# Reading a nanobody interface on DNA polymerase V

The nanobody covered a mostly helical surface on a protein sequence from DNA polymerase V of Enterobacterales. One helical stretch offered tyrosines and small serines and ran into a loop, while another carried charged side chains. Nearby strands added hydrophobic residues.

Target sequence: MARRYEIYSAFSSAICYETPRGQTVRASDFVRELASFNHHWTLEEASEWIGRYQLSFRLYAEHPGGDKEFFLMNMGRVQRGG

Starting nanobody: QVQLQESGGGLVQPGGSLRLSCAASGRTLYIINMSWFRQAPGKEREFVAVALKFPGRTFYADSVQGRFTVSRDDAKNTVYLQMNSLKPEDTAVYYCAIKIHIGRTSKEEYWGQGTQVTVSS

Predicted structure:
């Protein structure tokens, strides 16, 4: 990866607020935001990155085409995925 | 509409310090990324620092790591850049940029007009 700040900025930009589940992220939205930094990831790569590095988010849905969706878990205090 | 007001630039000697501020006003709900960039004469604009809303982390360009500190005050919709141990190479116009979440596929990015920082003996 060329620059870590771009990956984290893209992830931050892909979060949706005020959904029925609170804060959510779809892998396809993360892919779109990464592309704006000229990072062209597959849905699978994006989903794997979220699962590996964003431990406060949990998979809760999979849409057609393998487009996974994650929600921010409320584990009391935010001490891990930061 | 969002308006950005930058301040804190100026002339300083090598080794000195400056603190830049950028205050956002207007429709500022869900400010997500608050960033600093800089552009020296004849060069491309370059990333300096970013403060993310989530995961609440900061990132820096290698050239400023350890000398500059970005912070944000979300109650005031303001981002700061504390610049210590300034070098002549830090001379540039510094721009703040913010990104605002509008909807799932809609984000807006706003840029300040820039503030000059000059490091010279």

All structures and effects on binding here were computed rather than measured, and are presumably fair guesses. Each design was compared with the reference, the best design up to that point. Numbering runs sequentially along each chain, not by an antibody scheme, and residues belong to the nanobody unless marked as the target's.

## The CDR loops and the target's acidic residues

The first edit, Y30->S, was predicted to destabilize the complex severely. In CDR1, Y30 had rested against target Y17 and E18 and hydrogen-bonded to the latter. The serine design could not be placed reliably, so its contacts offered no explanation.

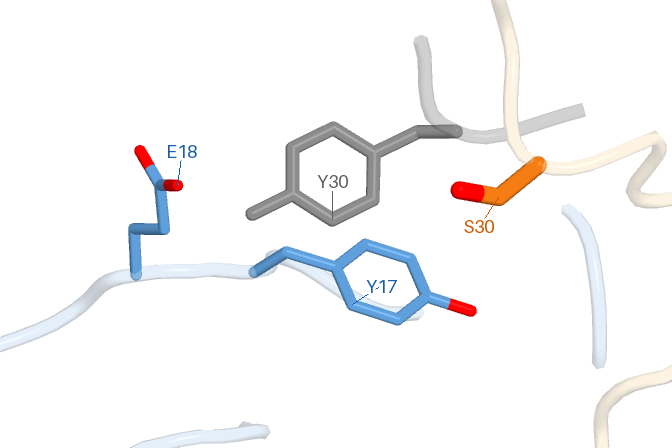
Y30->S laid onto the earlier pose near target Y17 and E18, with the old side chain gray, the new one orange and target residues blue. Here and below, any dashes link polar atoms that lie close in one sampled model; the text counts only contacts that most of the models share.

With R57->L/R104->K/K107->T, predicted binding was weaker. In CDR3, R104 and K107 had formed salt bridges with target D29 and E33, respectively, whereas their replacements only grazed the surface. L57 in CDR2 still touched target Y8 but could not hydrogen-bond to it. Any of these polar losses may have contributed.

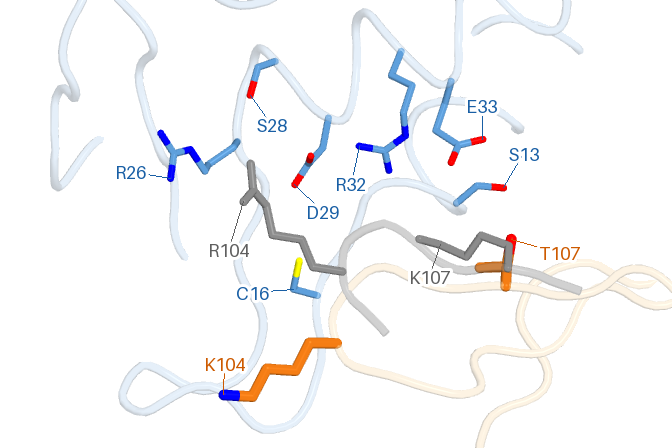
R104->K and K107->T near target S13, C16, D29 and E33.

Y30->N/I32->L/K107->R improved the modelled interface and became the reference. N30 made no lasting contact, and L32 lay against target S13 and Y17 as isoleucine had. R107 hydrogen-bonded to the backbone of target A14 as well as S13, while K99 took over the salt bridge to target E33. Arginine's several hydrogen-bond donors may suit this exposed backbone, though no edit was isolated.

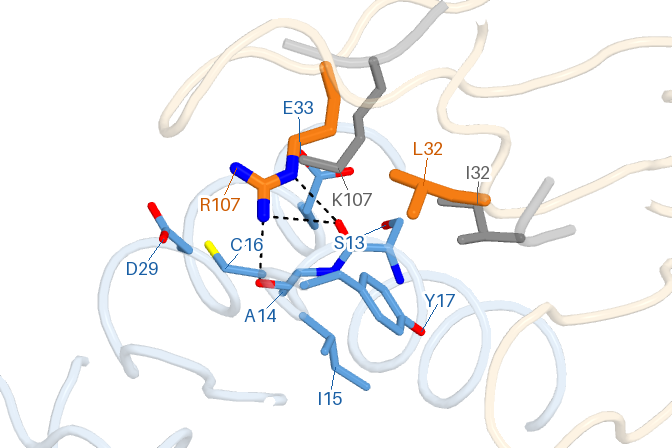
K107->R and I32->L with target S13, A14, Y17 and E33.

Predicted affinity fell sharply with K53->M/R57->Q/K99->R. M53 stayed against target Y17, Q57 traded proximity to target R4 for contact with target Y8, and R99 kept the salt bridge but no longer packed against target S13. Elsewhere, R107 lost its hold on target A14. These modest changes did not readily explain so large a drop.

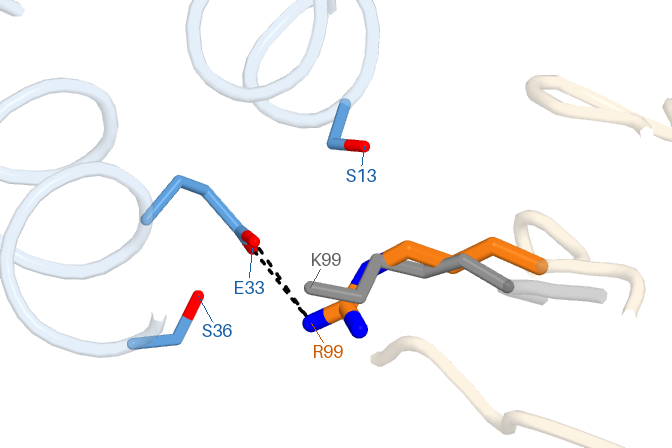
K99->R beside target S13, E33 and S36.

V50->G/K99->A was expected to hurt badly. V50 in CDR2 had touched target Y5, and K99 had paired with target E33. No dependable pose emerged, but stripping away both a hydrophobic contact and a charge pair was a plausible cause.

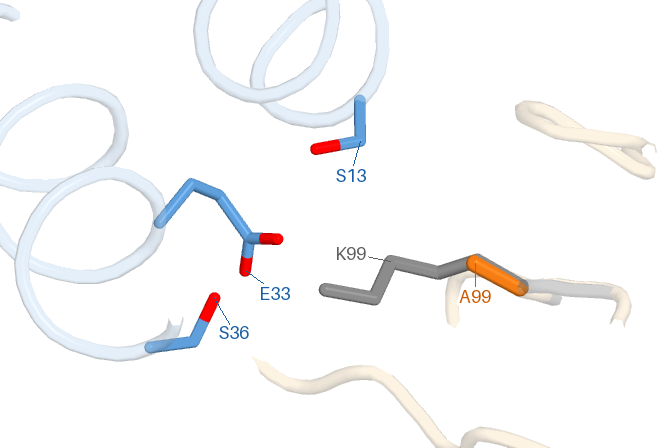
K99->A laid onto the earlier pose, near target S13, E33 and S36.

## The target loop and its hydrophobic neighbours

The single edit H101->Q raised predicted affinity and was carried forward. The CDR3 histidine had only brushed target I15 and C16. Glutamine settled against target C16 and Y17 and hydrogen-bonded to the latter's backbone, perhaps because its flexible amide could reach where a rigid ring could not.

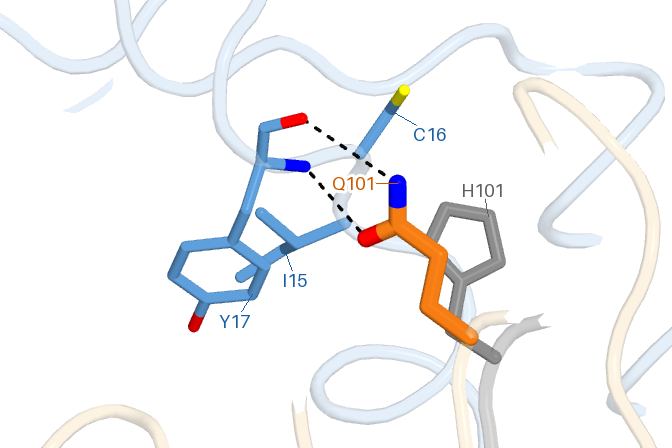
H101->Q alongside target I15, C16 and Y17.

The modelled interface deteriorated greatly with L32->F/R107->K. F32 kept contact with target Y17 but lost target S13. K107 paired with target E33, yet made none of arginine's hydrogen bonds to the backbone of target S13, A14 and I15. The pose also shifted, possibly reflecting the bulkier ring, the missing bonds or both.

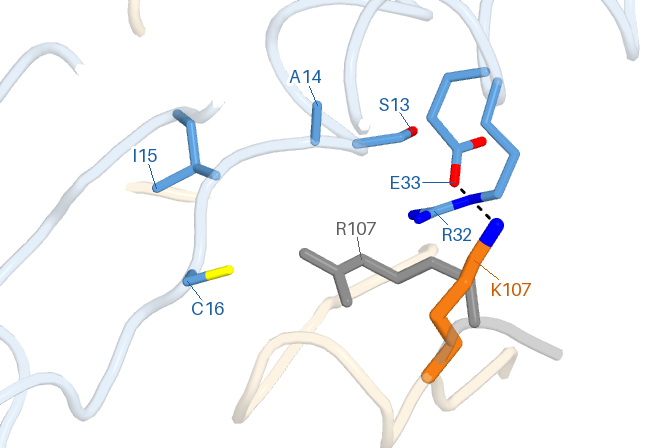
R107->K near target S13, A14, I15 and E33.

L32->I/F54->L/R107->K made predicted binding much weaker. F54 in CDR2 had nestled among target F11, I15, F57 and L72, and leucine lost both aromatic partners. I32 touched target S12 instead of S13, K107 kept only the backbone bond to target S13, and K99 lost its salt bridge. Poorer filling of the hydrophobic patch may have been part of the cost.

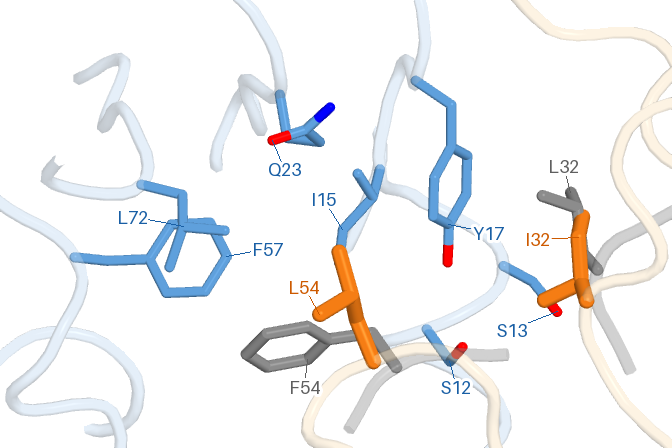
F54->L and L32->I among target S12, I15, Y17, F57 and L72.

V50->I/K53->W/R57->P was predicted to destabilize the complex markedly. W53 left target Y17 for target L72, while I50 and P57 met target S9 and Y8, respectively. However, the hydrogen bonds from N33 to target S9 and from F54 to target S12 disappeared. Added bulk and a rigid proline may have changed how CDR2 sat.

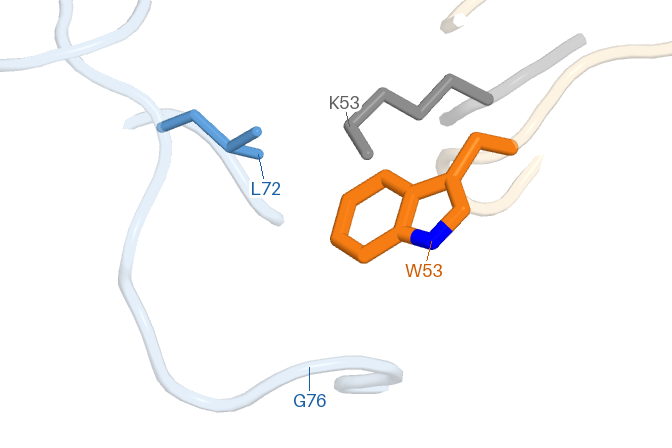
K53->W near target L72 and G76, with the old binder laid onto the new pose.

## Across the target helices

N33->Y/K99->R was predicted to stabilize the complex, and this design became the reference. N33 had hydrogen-bonded to the backbone of target S9, whereas tyrosine spread over target S9, S13 and F37. R99 retained the salt bridge to target E33 and added a hydrogen bond to target S13. L32 and K53 gained backbone bonds to target S12. Together, these gains apparently outweighed the loss of most of Q101's contact.

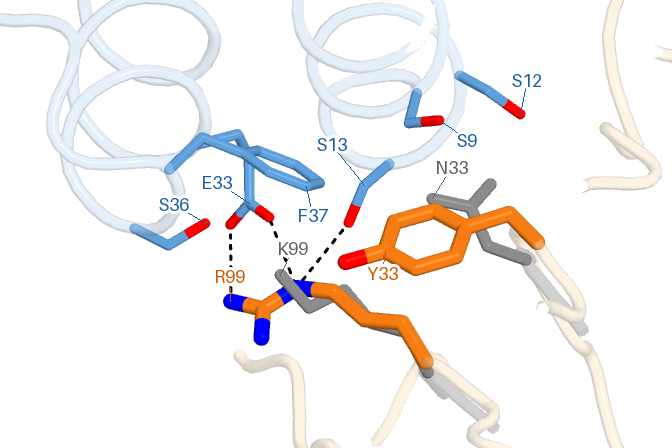
N33->Y and K99->R with target S9, S13, E33 and F37.

With Y33->G/R104->N, predicted affinity fell steeply. Glycine left nothing to cover target S9, S13 and F37. N104 removed a positive charge near target R26 but only skimmed target C16 and E18. The missing ring seemed the likelier cause, although the edits were not separated.

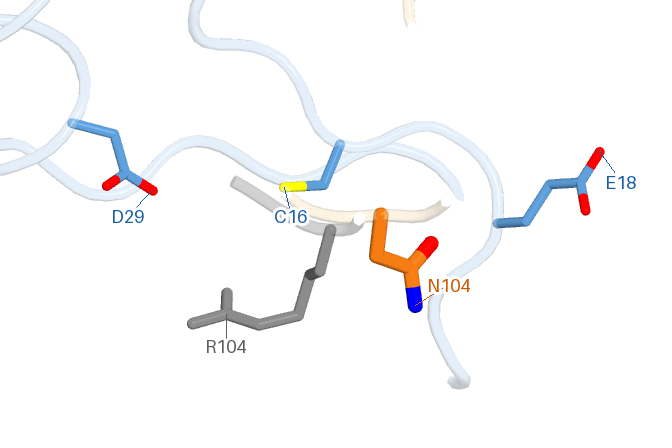
R104->N near target C16, E18 and D29.

Y33->F/F59->W/R107->H was expected to hurt considerably. F33 kept only target S9 of the tyrosine's partners, while W59 covered target R4, Y5 and Y8 just as phenylalanine had. H107 gained a hydrogen bond to target E33 but lost the one to the backbone of target I15. The absent hydroxyl or histidine's shorter reach could have mattered.

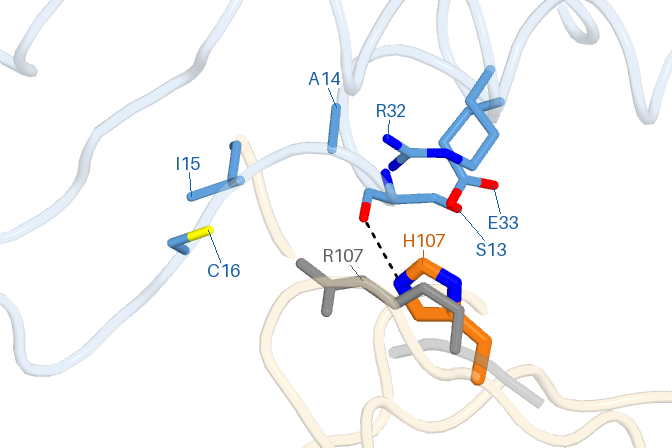
R107->H beside target S13, I15, R32 and E33.

T105->E left predicted binding about the same and was not kept. Both residues made a backbone hydrogen bond with target R32, which presumably depended little on the side chain. Placing glutamate near the like charge of target D29 brought no evident penalty.

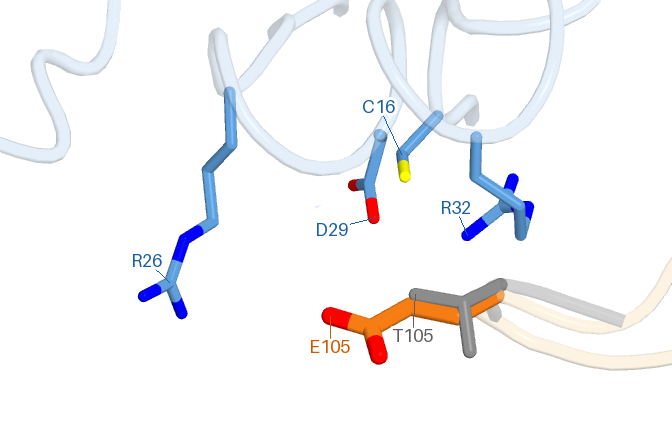
T105->E near target R26, D29 and R32.

The modelled interface deteriorated with L32->Y/R107->S. Y32 preserved leucine's contacts and also leaned on target S12. S107 hydrogen-bonded to target E33 but no longer to the backbone of target S13 and I15, and Y33 and L52 lost some packing. The larger ring apparently could not make up for those losses.

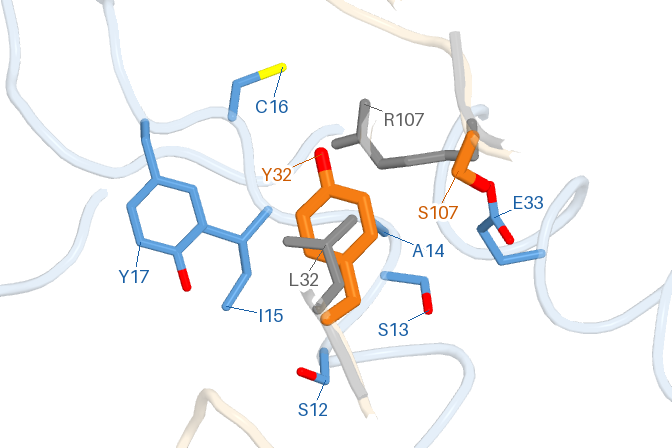
L32->Y and R107->S with target S12, S13, I15, Y17 and E33.

## CDR2 packing and CDR3 charges

Predicted binding was far weaker for V50->S/F54->W/R107->H. W54 occupied the same hydrophobic patch as phenylalanine and added a hydrogen bond to target Q54. Meanwhile, S50 scarcely reached target Y5, and H107 again lost the bond to target I15. The damage may have come from these other edits, so tryptophan could not be judged alone.

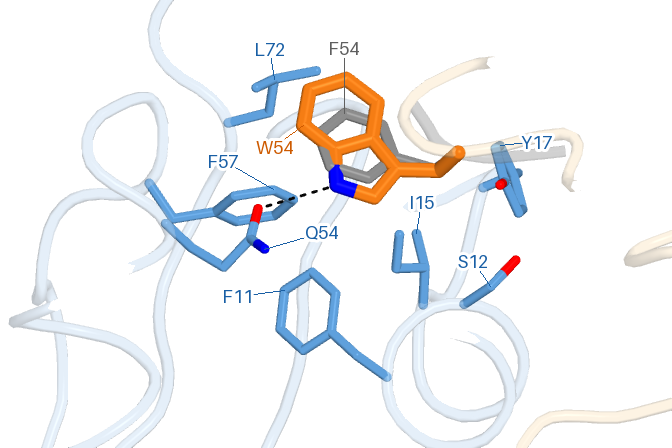
F54->W among target F11, I15, Q54, F57 and L72.

R99->M lowered predicted affinity. Methionine is long but uncharged, and it replaced neither the salt bridge to target E33 nor the hydrogen bond to target S13. Because the edit came alone, it gave the clearest sign that this position benefited from a positive, hydrogen-bonding side chain.

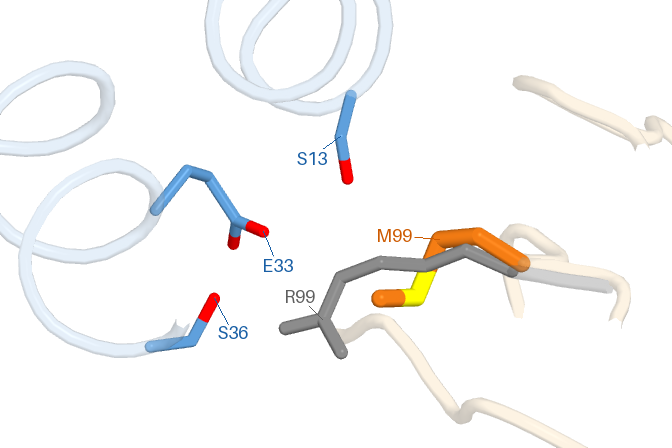
R99->M beside target S13, E33 and S36.

L32->G/F54->G was predicted to destabilize the complex. Neither glycine held a steady contact, so leucine's packing against target S13 and Y17 vanished along with phenylalanine's in the hydrophobic patch. Less buried nonpolar surface was the likely cost, though the contacts did not explain why some gentler changes fared worse.

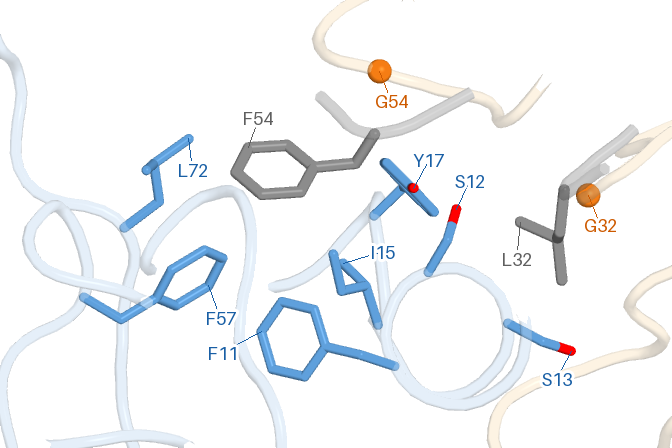
F54->G and L32->G with target F11, S13, I15, Y17, F57 and L72.

Predicted affinity was essentially unchanged by R104->L, and the reference stayed. Arginine had sat near the like charge of target R26, whereas leucine lay against target C16. Tolerance of such different chemistry suggested that this side chain contributed little in this pose.

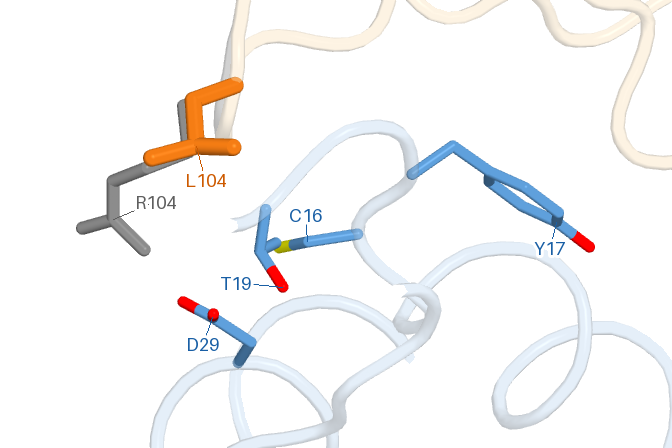
R104->L near target C16, Y17, T19 and D29.

With L52->S/Q101->K, the modelled interface deteriorated sharply. L52 had spanned target Y8, S9 and S12, while serine merely grazed the last. K101 turned a faint contact with target Y17 into a salt bridge with target E18, but Y33 slipped off target S13 and F37. The new charge pair probably could not repay the lost helix packing.

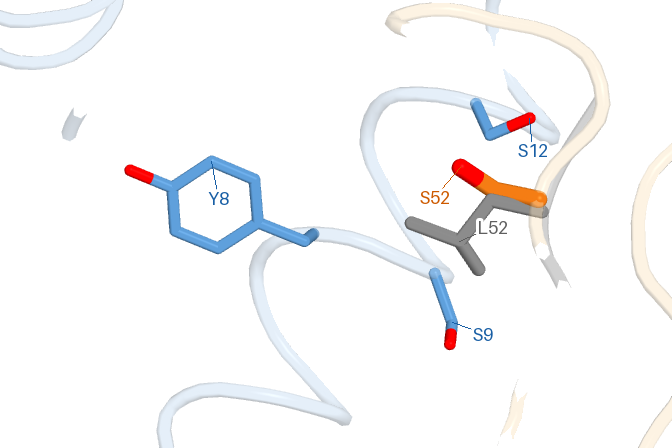
L52->S against target Y8, S9 and S12.

## What this surface wants from a binder

The best design carried Y30->N/I32->L/N33->Y/K99->R/H101->Q/K107->R. Its interface was modelled with confidence, and its predicted binding was much stronger than that of the starting nanobody.

Final nanobody: QVQLQESGGGLVQPGGSLRLSCAASGRTLNILYMSWFRQAPGKEREFVAVALKFPGRTFYADSVQGRFTVSRDDAKNTVYLQMNSLKPEDTAVYYCAIRIQIGRTSREEYWGQGTQVTVSS

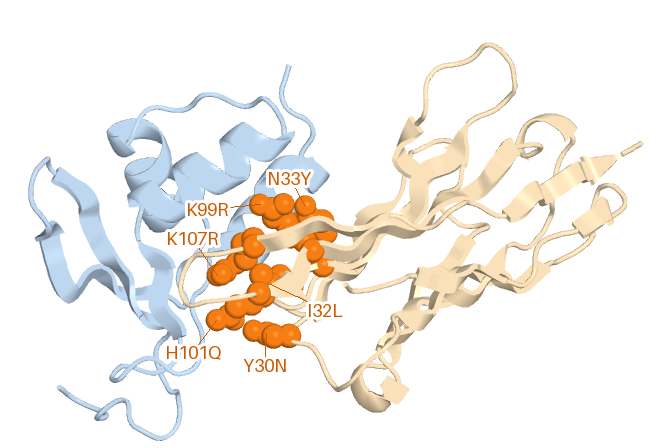
The final complex, with the target pale blue, the nanobody pale orange and side chains that differ from the start as orange spheres.

The predictions favored broad hydrophobic cover: F47, V50 and F59 around target Y5, L52 along the same helix, and F54 among target F11, I15, F57 and L72. In CDR1, they favored leucine at 32, against target S13 and Y17, and tyrosine at 33, reaching target F37. Those preferences came from combined edits or from contacts alone, so each is tentative.

In CDR3, the predictions favored long hydrogen-bond donors, with R99 pairing with target E33 and R107 gripping the backbone of target S13 and I15. Glutamine was preferred to histidine at 101, although its contacts later faded. Positions 104 and 105 each tolerated a change of charge.

Designs that shrank the packing residues, removed the charge at 99 or replaced the arginine at 107 were all expected to hurt, even when they gained a hydrogen bond or salt bridge in exchange.